A nanobody against a Spirochaetota glutaredoxin

The most distinctive residue of this site is a phenylalanine, set between the two cysteines of a CGFC motif in a glutaredoxin from Spirochaetota. The binder is a nanobody, and numbering runs sequentially along each chain. All structures and binding outcomes here are computed, not measured.

Target: MWGKKTKQPQGSPLESIPFTTVEGHQATQPLTVFALSTCGFCRRAITFLNDSGVAYRYVYMDKLDKPSQDAVRAYVKQTFHTMLSYPFLCIGEDDYLTGFIRASWEKELGNG

Starting nanobody: EVQLVESGGGLVQAGGSLRLSCVASGITDGLIQMAWYRQPPGNERDWVATIYEDETDYADSVKGRFTVSRDNAKNTLYLQMNSLEPEDTATYYCWDNYRQIWGQGTLVTVSS

The predicted pose of the binder on its target:
């Protein structure tokens, strides 16, 4: 008896992750960024999102404890079927972008 | 079908050098955004270096010792590793961010 994938029970797998929330205009889907504080490309992606004025949340993976890092890696693998790479932009739970290519991120967010 | 194949790993003494290669096959658009990651024995895969067009960035632990480069005529990404230390021991993976694929890895062992 094969069942479909279901949401994890009791809260999201990211419930305990200390995201920083950035206010702004609402995108079509919630935006979440996994980044590294030591990665210049991650800084470029965050600067881009700030300049766009869109609401999003982010966390620096290198500042998380190990259980939290493991939870994020498992979430990315289960939800997007890929290994975490940086920066990682979740677009709801349906899509993602990784690596900062300005044109691709502009196209995804539209001009705002 | 696109594939990434890493080579150049091996056993090297501390203080030594290695040059890793990652050959991409089945591509027509060249190497646009590529990265190196590594997985030390018993640890998580960690970011090492990214090349985005002509911009490069490095993890703090390898800055000044490692250099990422590419040759799009050969569809090849390189990692020049100098002043190797035992903590550089890992399986090194090539990542094509544009196509969202990993290579199979090449093992680097640095003996003291």

In the starting model, the binder's CDR2 gathers around that phenylalanine, target F41. Framework residues cover target L36, C39, M83 and S85, while CDR3 lies against the strand carrying target T98.

1. Probably, D57Y leaves the binder holding the target much less tightly. In CDR2, D57 hydrogen-bonds to the backbone of target G40. The variant has no reliable pose, so its contacts are unknown, but a bulky ring may fit poorly so near the main chain.

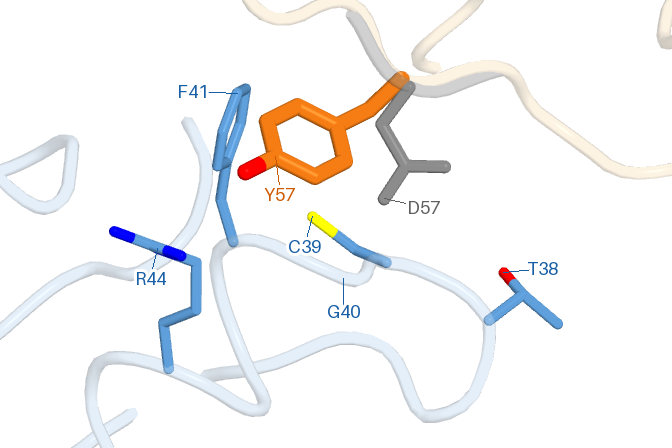
D57Y laid onto the earlier pose near target G40 and F41, with the old side chain gray, the new one orange and target residues blue. Throughout, dashed lines are the polar contacts of just the one model drawn; some don't hold up in repeat predictions, and the text doesn't count them.

2. Introducing D57M sharply lowers predicted affinity, and the model cannot place the binder with confidence. Methionine is slimmer and more flexible than tyrosine, but it is a poor substitute for a carboxylate as a partner to the backbone of target G40.

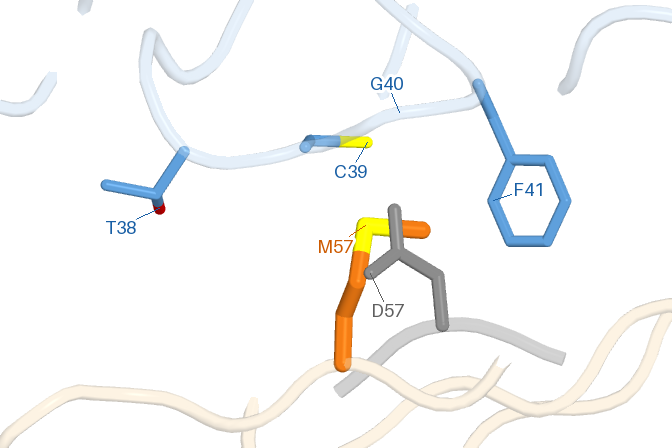
D57M beside target T38, C39, G40 and F41.

3. The computed effect of D57L on binding is strongly negative, again without a dependable pose. Leucine is close to aspartate in shape but cannot hydrogen-bond, which suggests that polarity matters beside target G40.

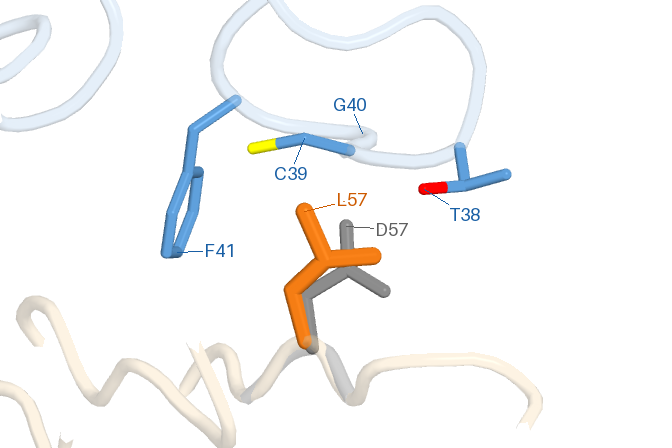
D57L superimposed on the earlier pose near target C39, G40 and F41.

4. Once Q100L is introduced, the nanobody is predicted to become a weaker binder. Q100, in CDR3, only grazes target T82, Y96 and T98. The variant's pose is uncertain, though this edge of the site may prefer a polar side chain.

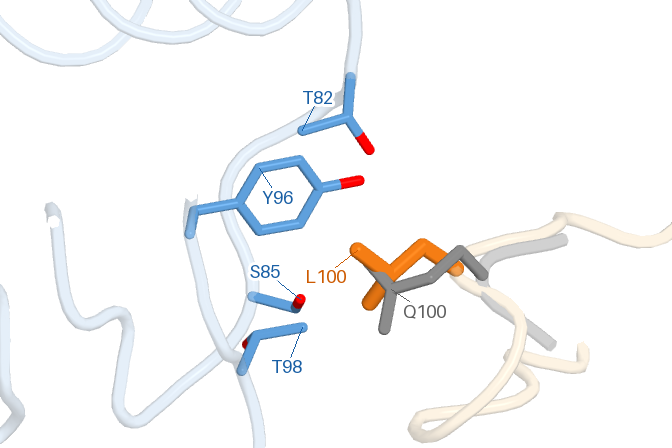
Q100L overlaid on the earlier pose beside target T82, Y96 and T98.

5. Set against the best design so far, the D57Q variant shows far inferior modelled binding and no settled pose. Glutamine can hydrogen-bond, but it is longer and uncharged, so the contact with target G40 may need aspartate's particular reach or charge.

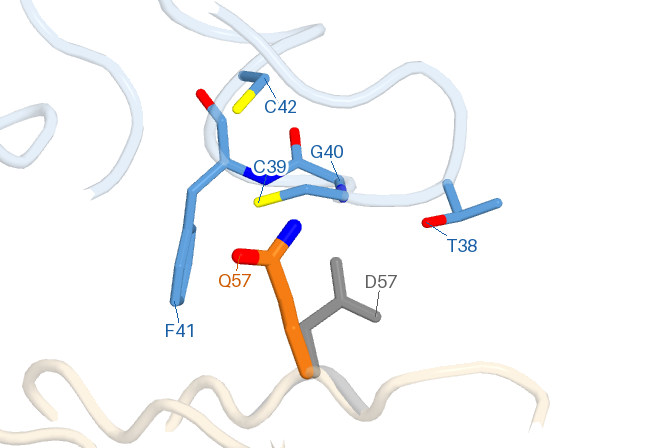
D57Q laid onto the earlier pose along target T38 to C42.

6. T50I probably loosens the binder's hold. T50, in CDR2, rests against target F41, and isoleucine might seem a natural neighbour for that ring. No trustworthy pose emerges, so whether the added bulk or the lost hydroxyl is responsible remains open.

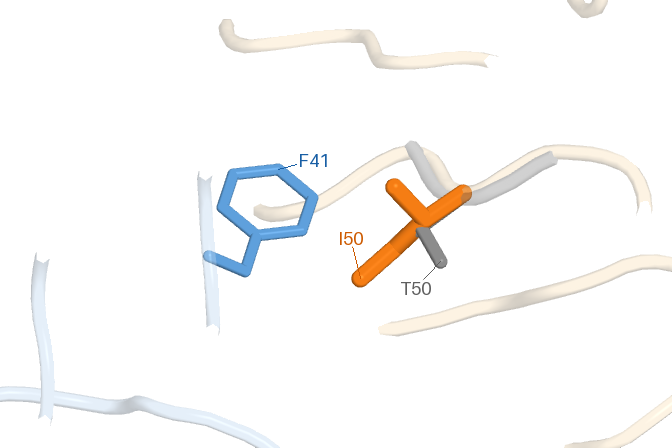
T50I superimposed on the earlier pose next to target F41.

7. Introducing Y52V lowers the expected affinity. Y52, also in CDR2, lies against both F41 and I101 of the target. The variant cannot be placed reliably, but valine is plausibly too short to span the two.

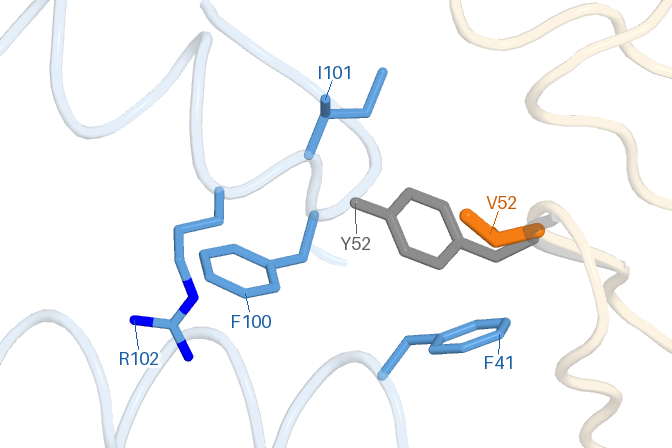
Y52V overlaid on the earlier pose near target F41 and I101.

8. The predicted effect of D57P is negative, though less severe than the earlier substitutions here. The pose is again unresolved. Proline cannot replace the side-chain hydrogen bond to target G40, and it also constrains the binder's backbone.

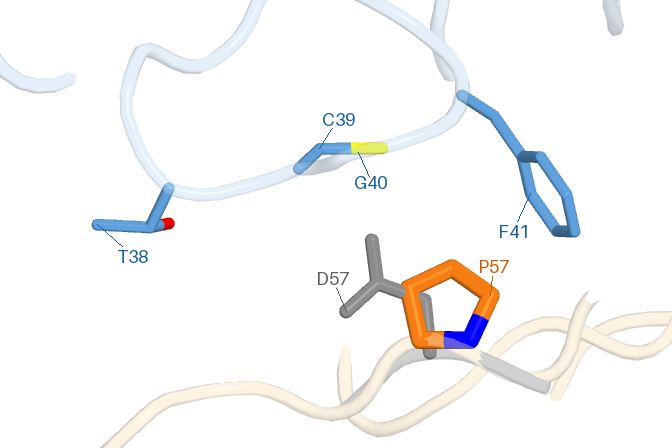
D57P laid onto the earlier pose beside target G40 and F41.

9. With Y52R, the nanobody becomes a much weaker binder in the prediction, with no convincing pose. The ring against target F41 and I101 gives way to a positive charge, which may be unwelcome on this hydrophobic patch with target R44 and R102 nearby.

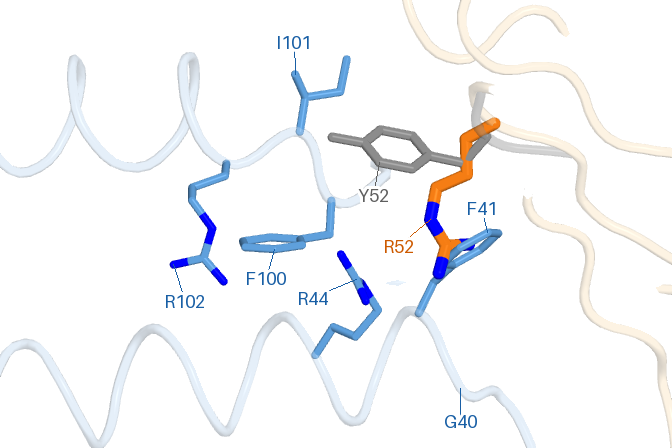
Y52R superimposed on the earlier pose among target F41, R44, I101 and R102.

10. The N97F variant is computed to bind far less well than the best design so far, which is still the starting sequence. N97, in CDR3, sits against target T98 and hydrogen-bonds to its backbone. The new pose is uncertain, but a large ring with no polar group probably suits this exposed main chain badly.

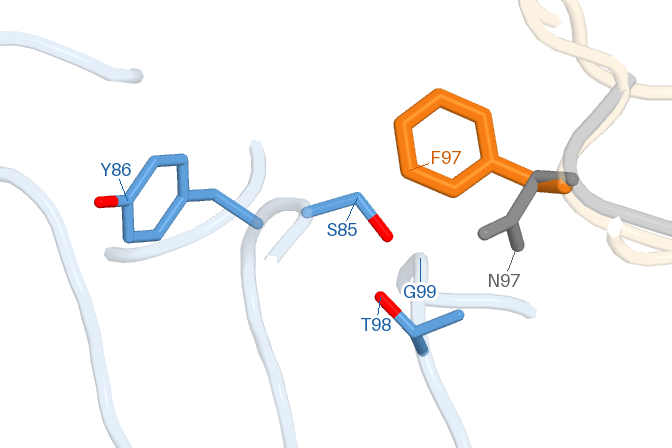
N97F overlaid on the earlier pose near target T98 and G99.

11. Q100R probably makes the binder hold the target much more tightly. Where glutamine made only glancing contact, arginine forms a salt bridge with target D95, hydrogen-bonds to the backbone of target Y96 and lies against that residue. Its length and charge, both missing from leucine, seem well matched to this strand. Elsewhere, binder Q33 and Y98 now meet target I101, and binder W95 meets target T98. The substitution is carried forward.

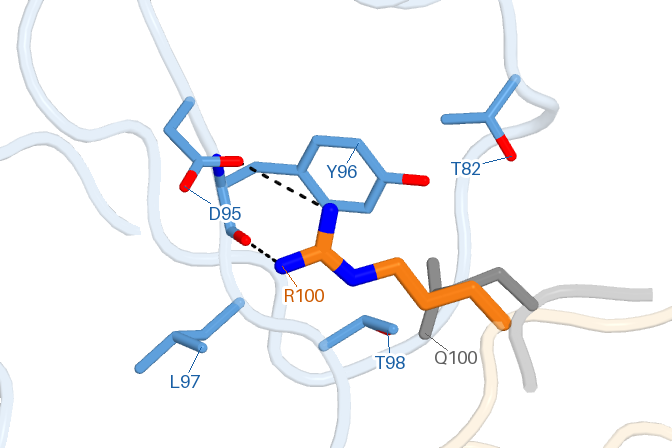
Q100R beside target D95, Y96 and T98.

12. Introducing Y52W into this new best design greatly lowers predicted affinity. Tryptophan keeps the contact with target F41 but loses target I101. Binder D46 gains a salt bridge to target R73, while binder Q33 leaves target G99 and binder W95 loses a hydrogen bond to target S85. The larger ring appears to shift the whole fit, and Y52 stays.

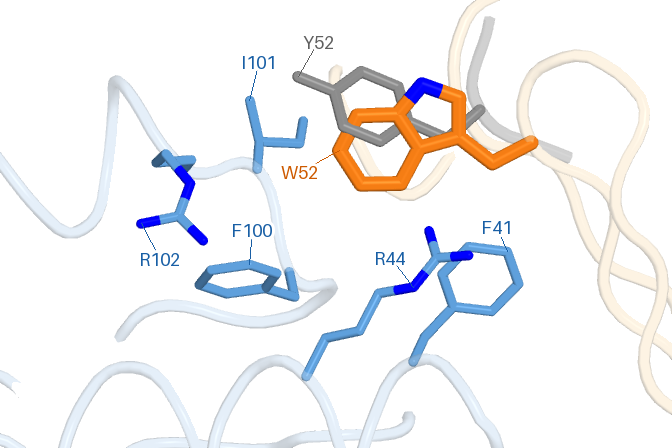
Y52W near target F41, F100 and I101.

13. The modelled effect of I32K is strongly negative. I32, in CDR1, only brushes target I101, and lysine makes no lasting contact with the target. So small a change in contacts does not explain so large a loss, although isoleucine may help support the binder's own loops.

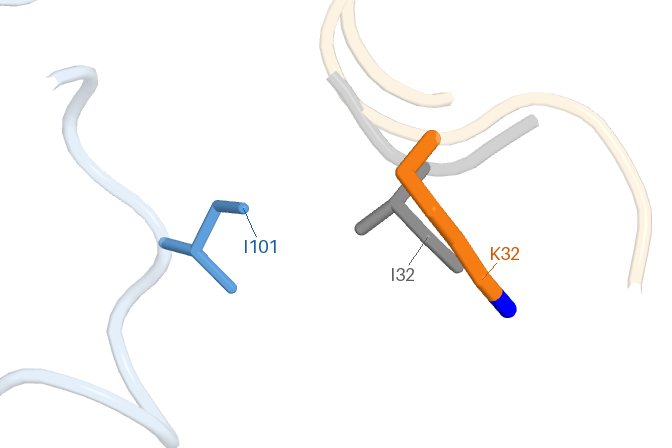
I32K beside target I101.

14. Once N97S is introduced, the nanobody is expected to become a tighter binder. In the R100 design, N97 lies against target T98 and G99, without its original hydrogen bond, and serine keeps only T98. The contacts do not account for the gain, though a small polar group may sit more easily here. S97 is carried forward with R100.

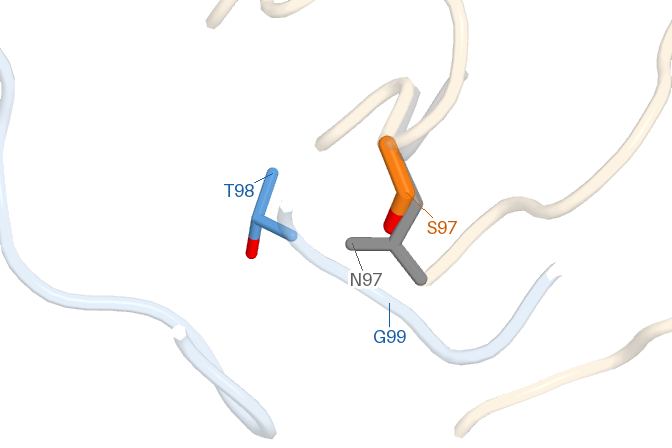
N97S next to target T98 and G99.

15. Compared with the best design so far, the S97H variant is about indistinguishable in predicted binding. Histidine adds hydrogen bonds to target T98 and the backbone of target G99, and lies against both. A ring therefore seems tolerable if it is polar, but the new bonds may only repay the cost of burying it. S97 stays.

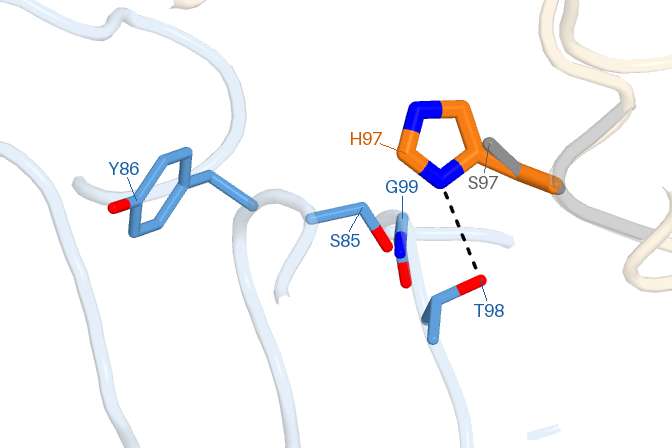
S97H beside target T98 and G99.

16. Probably, W95H leaves the binder gripping the target more tightly. W95, in CDR3, hydrogen-bonds to target S85 and presses against target S85 and T98, whereas histidine only skims them. The lost contacts cannot explain the gain, but a smaller ring may let its neighbours settle closer. The substitution is kept.

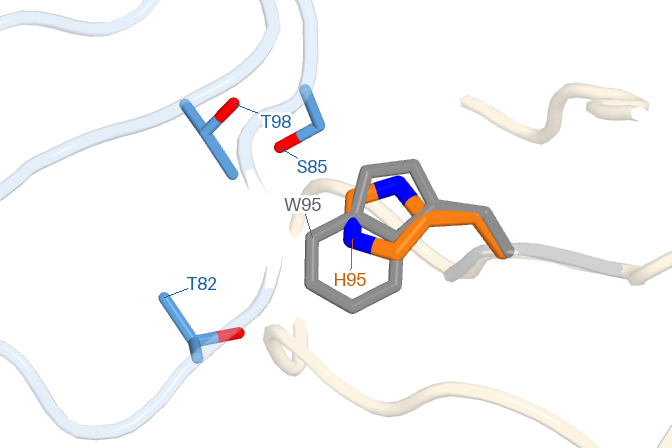
W95H near target T82, S85 and T98.

The best design overall combines W95H, N97S and Q100R, all in CDR3. Its modelled interface is confident, and it is predicted to bind far better than the start.

Final nanobody: EVQLVESGGGLVQAGGSLRLSCVASGITDGLIQMAWYRQPPGNERDWVATIYEDETDYADSVKGRFTVSRDNAKNTLYLQMNSLEPEDTATYYCHDSYRRIWGQGTLVTVSS

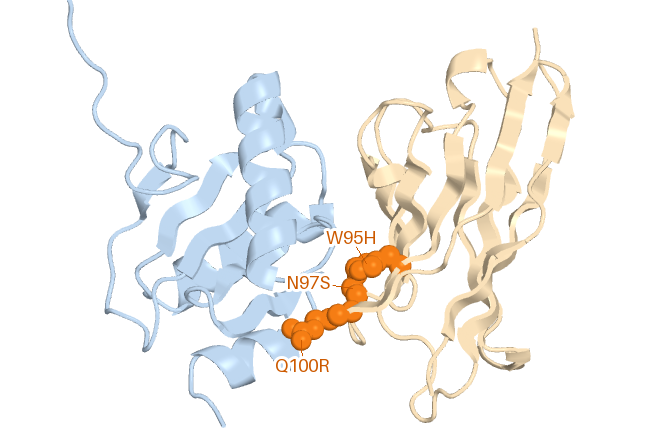
The final complex, with the target pale blue, the binder pale orange and the side chains that differ from the start as orange spheres.

The predictions favor a binder that holds both the CGFC motif and the stretch from target D95 to I101. At the motif, they favor aspartate at binder position 57 for the backbone of target G40, threonine at 50 against target F41, and tyrosine at 52 spanning target F41 and I101. Along the strand, they favor arginine at 100, reaching target D95 and the Y96 backbone, a polar serine or histidine at 97, and histidine over tryptophan at 95. Isoleucine is worth keeping at 32, where it joins binder Q33 and Y98 around target I101.

Other modelled contacts go untested: binder E55 pairs with target R44, and framework Y37, R45, W47 and W102 together cover target L36, C39 and the T82 to Y86 loop. The predictions argue against replacing binder D57, against a smaller, larger or positively charged side chain at 52, against lysine at 32, and against the purely hydrophobic replacements tried at 50, 97 and 100. Extra contacts alone are no guide to tighter predicted binding on this target.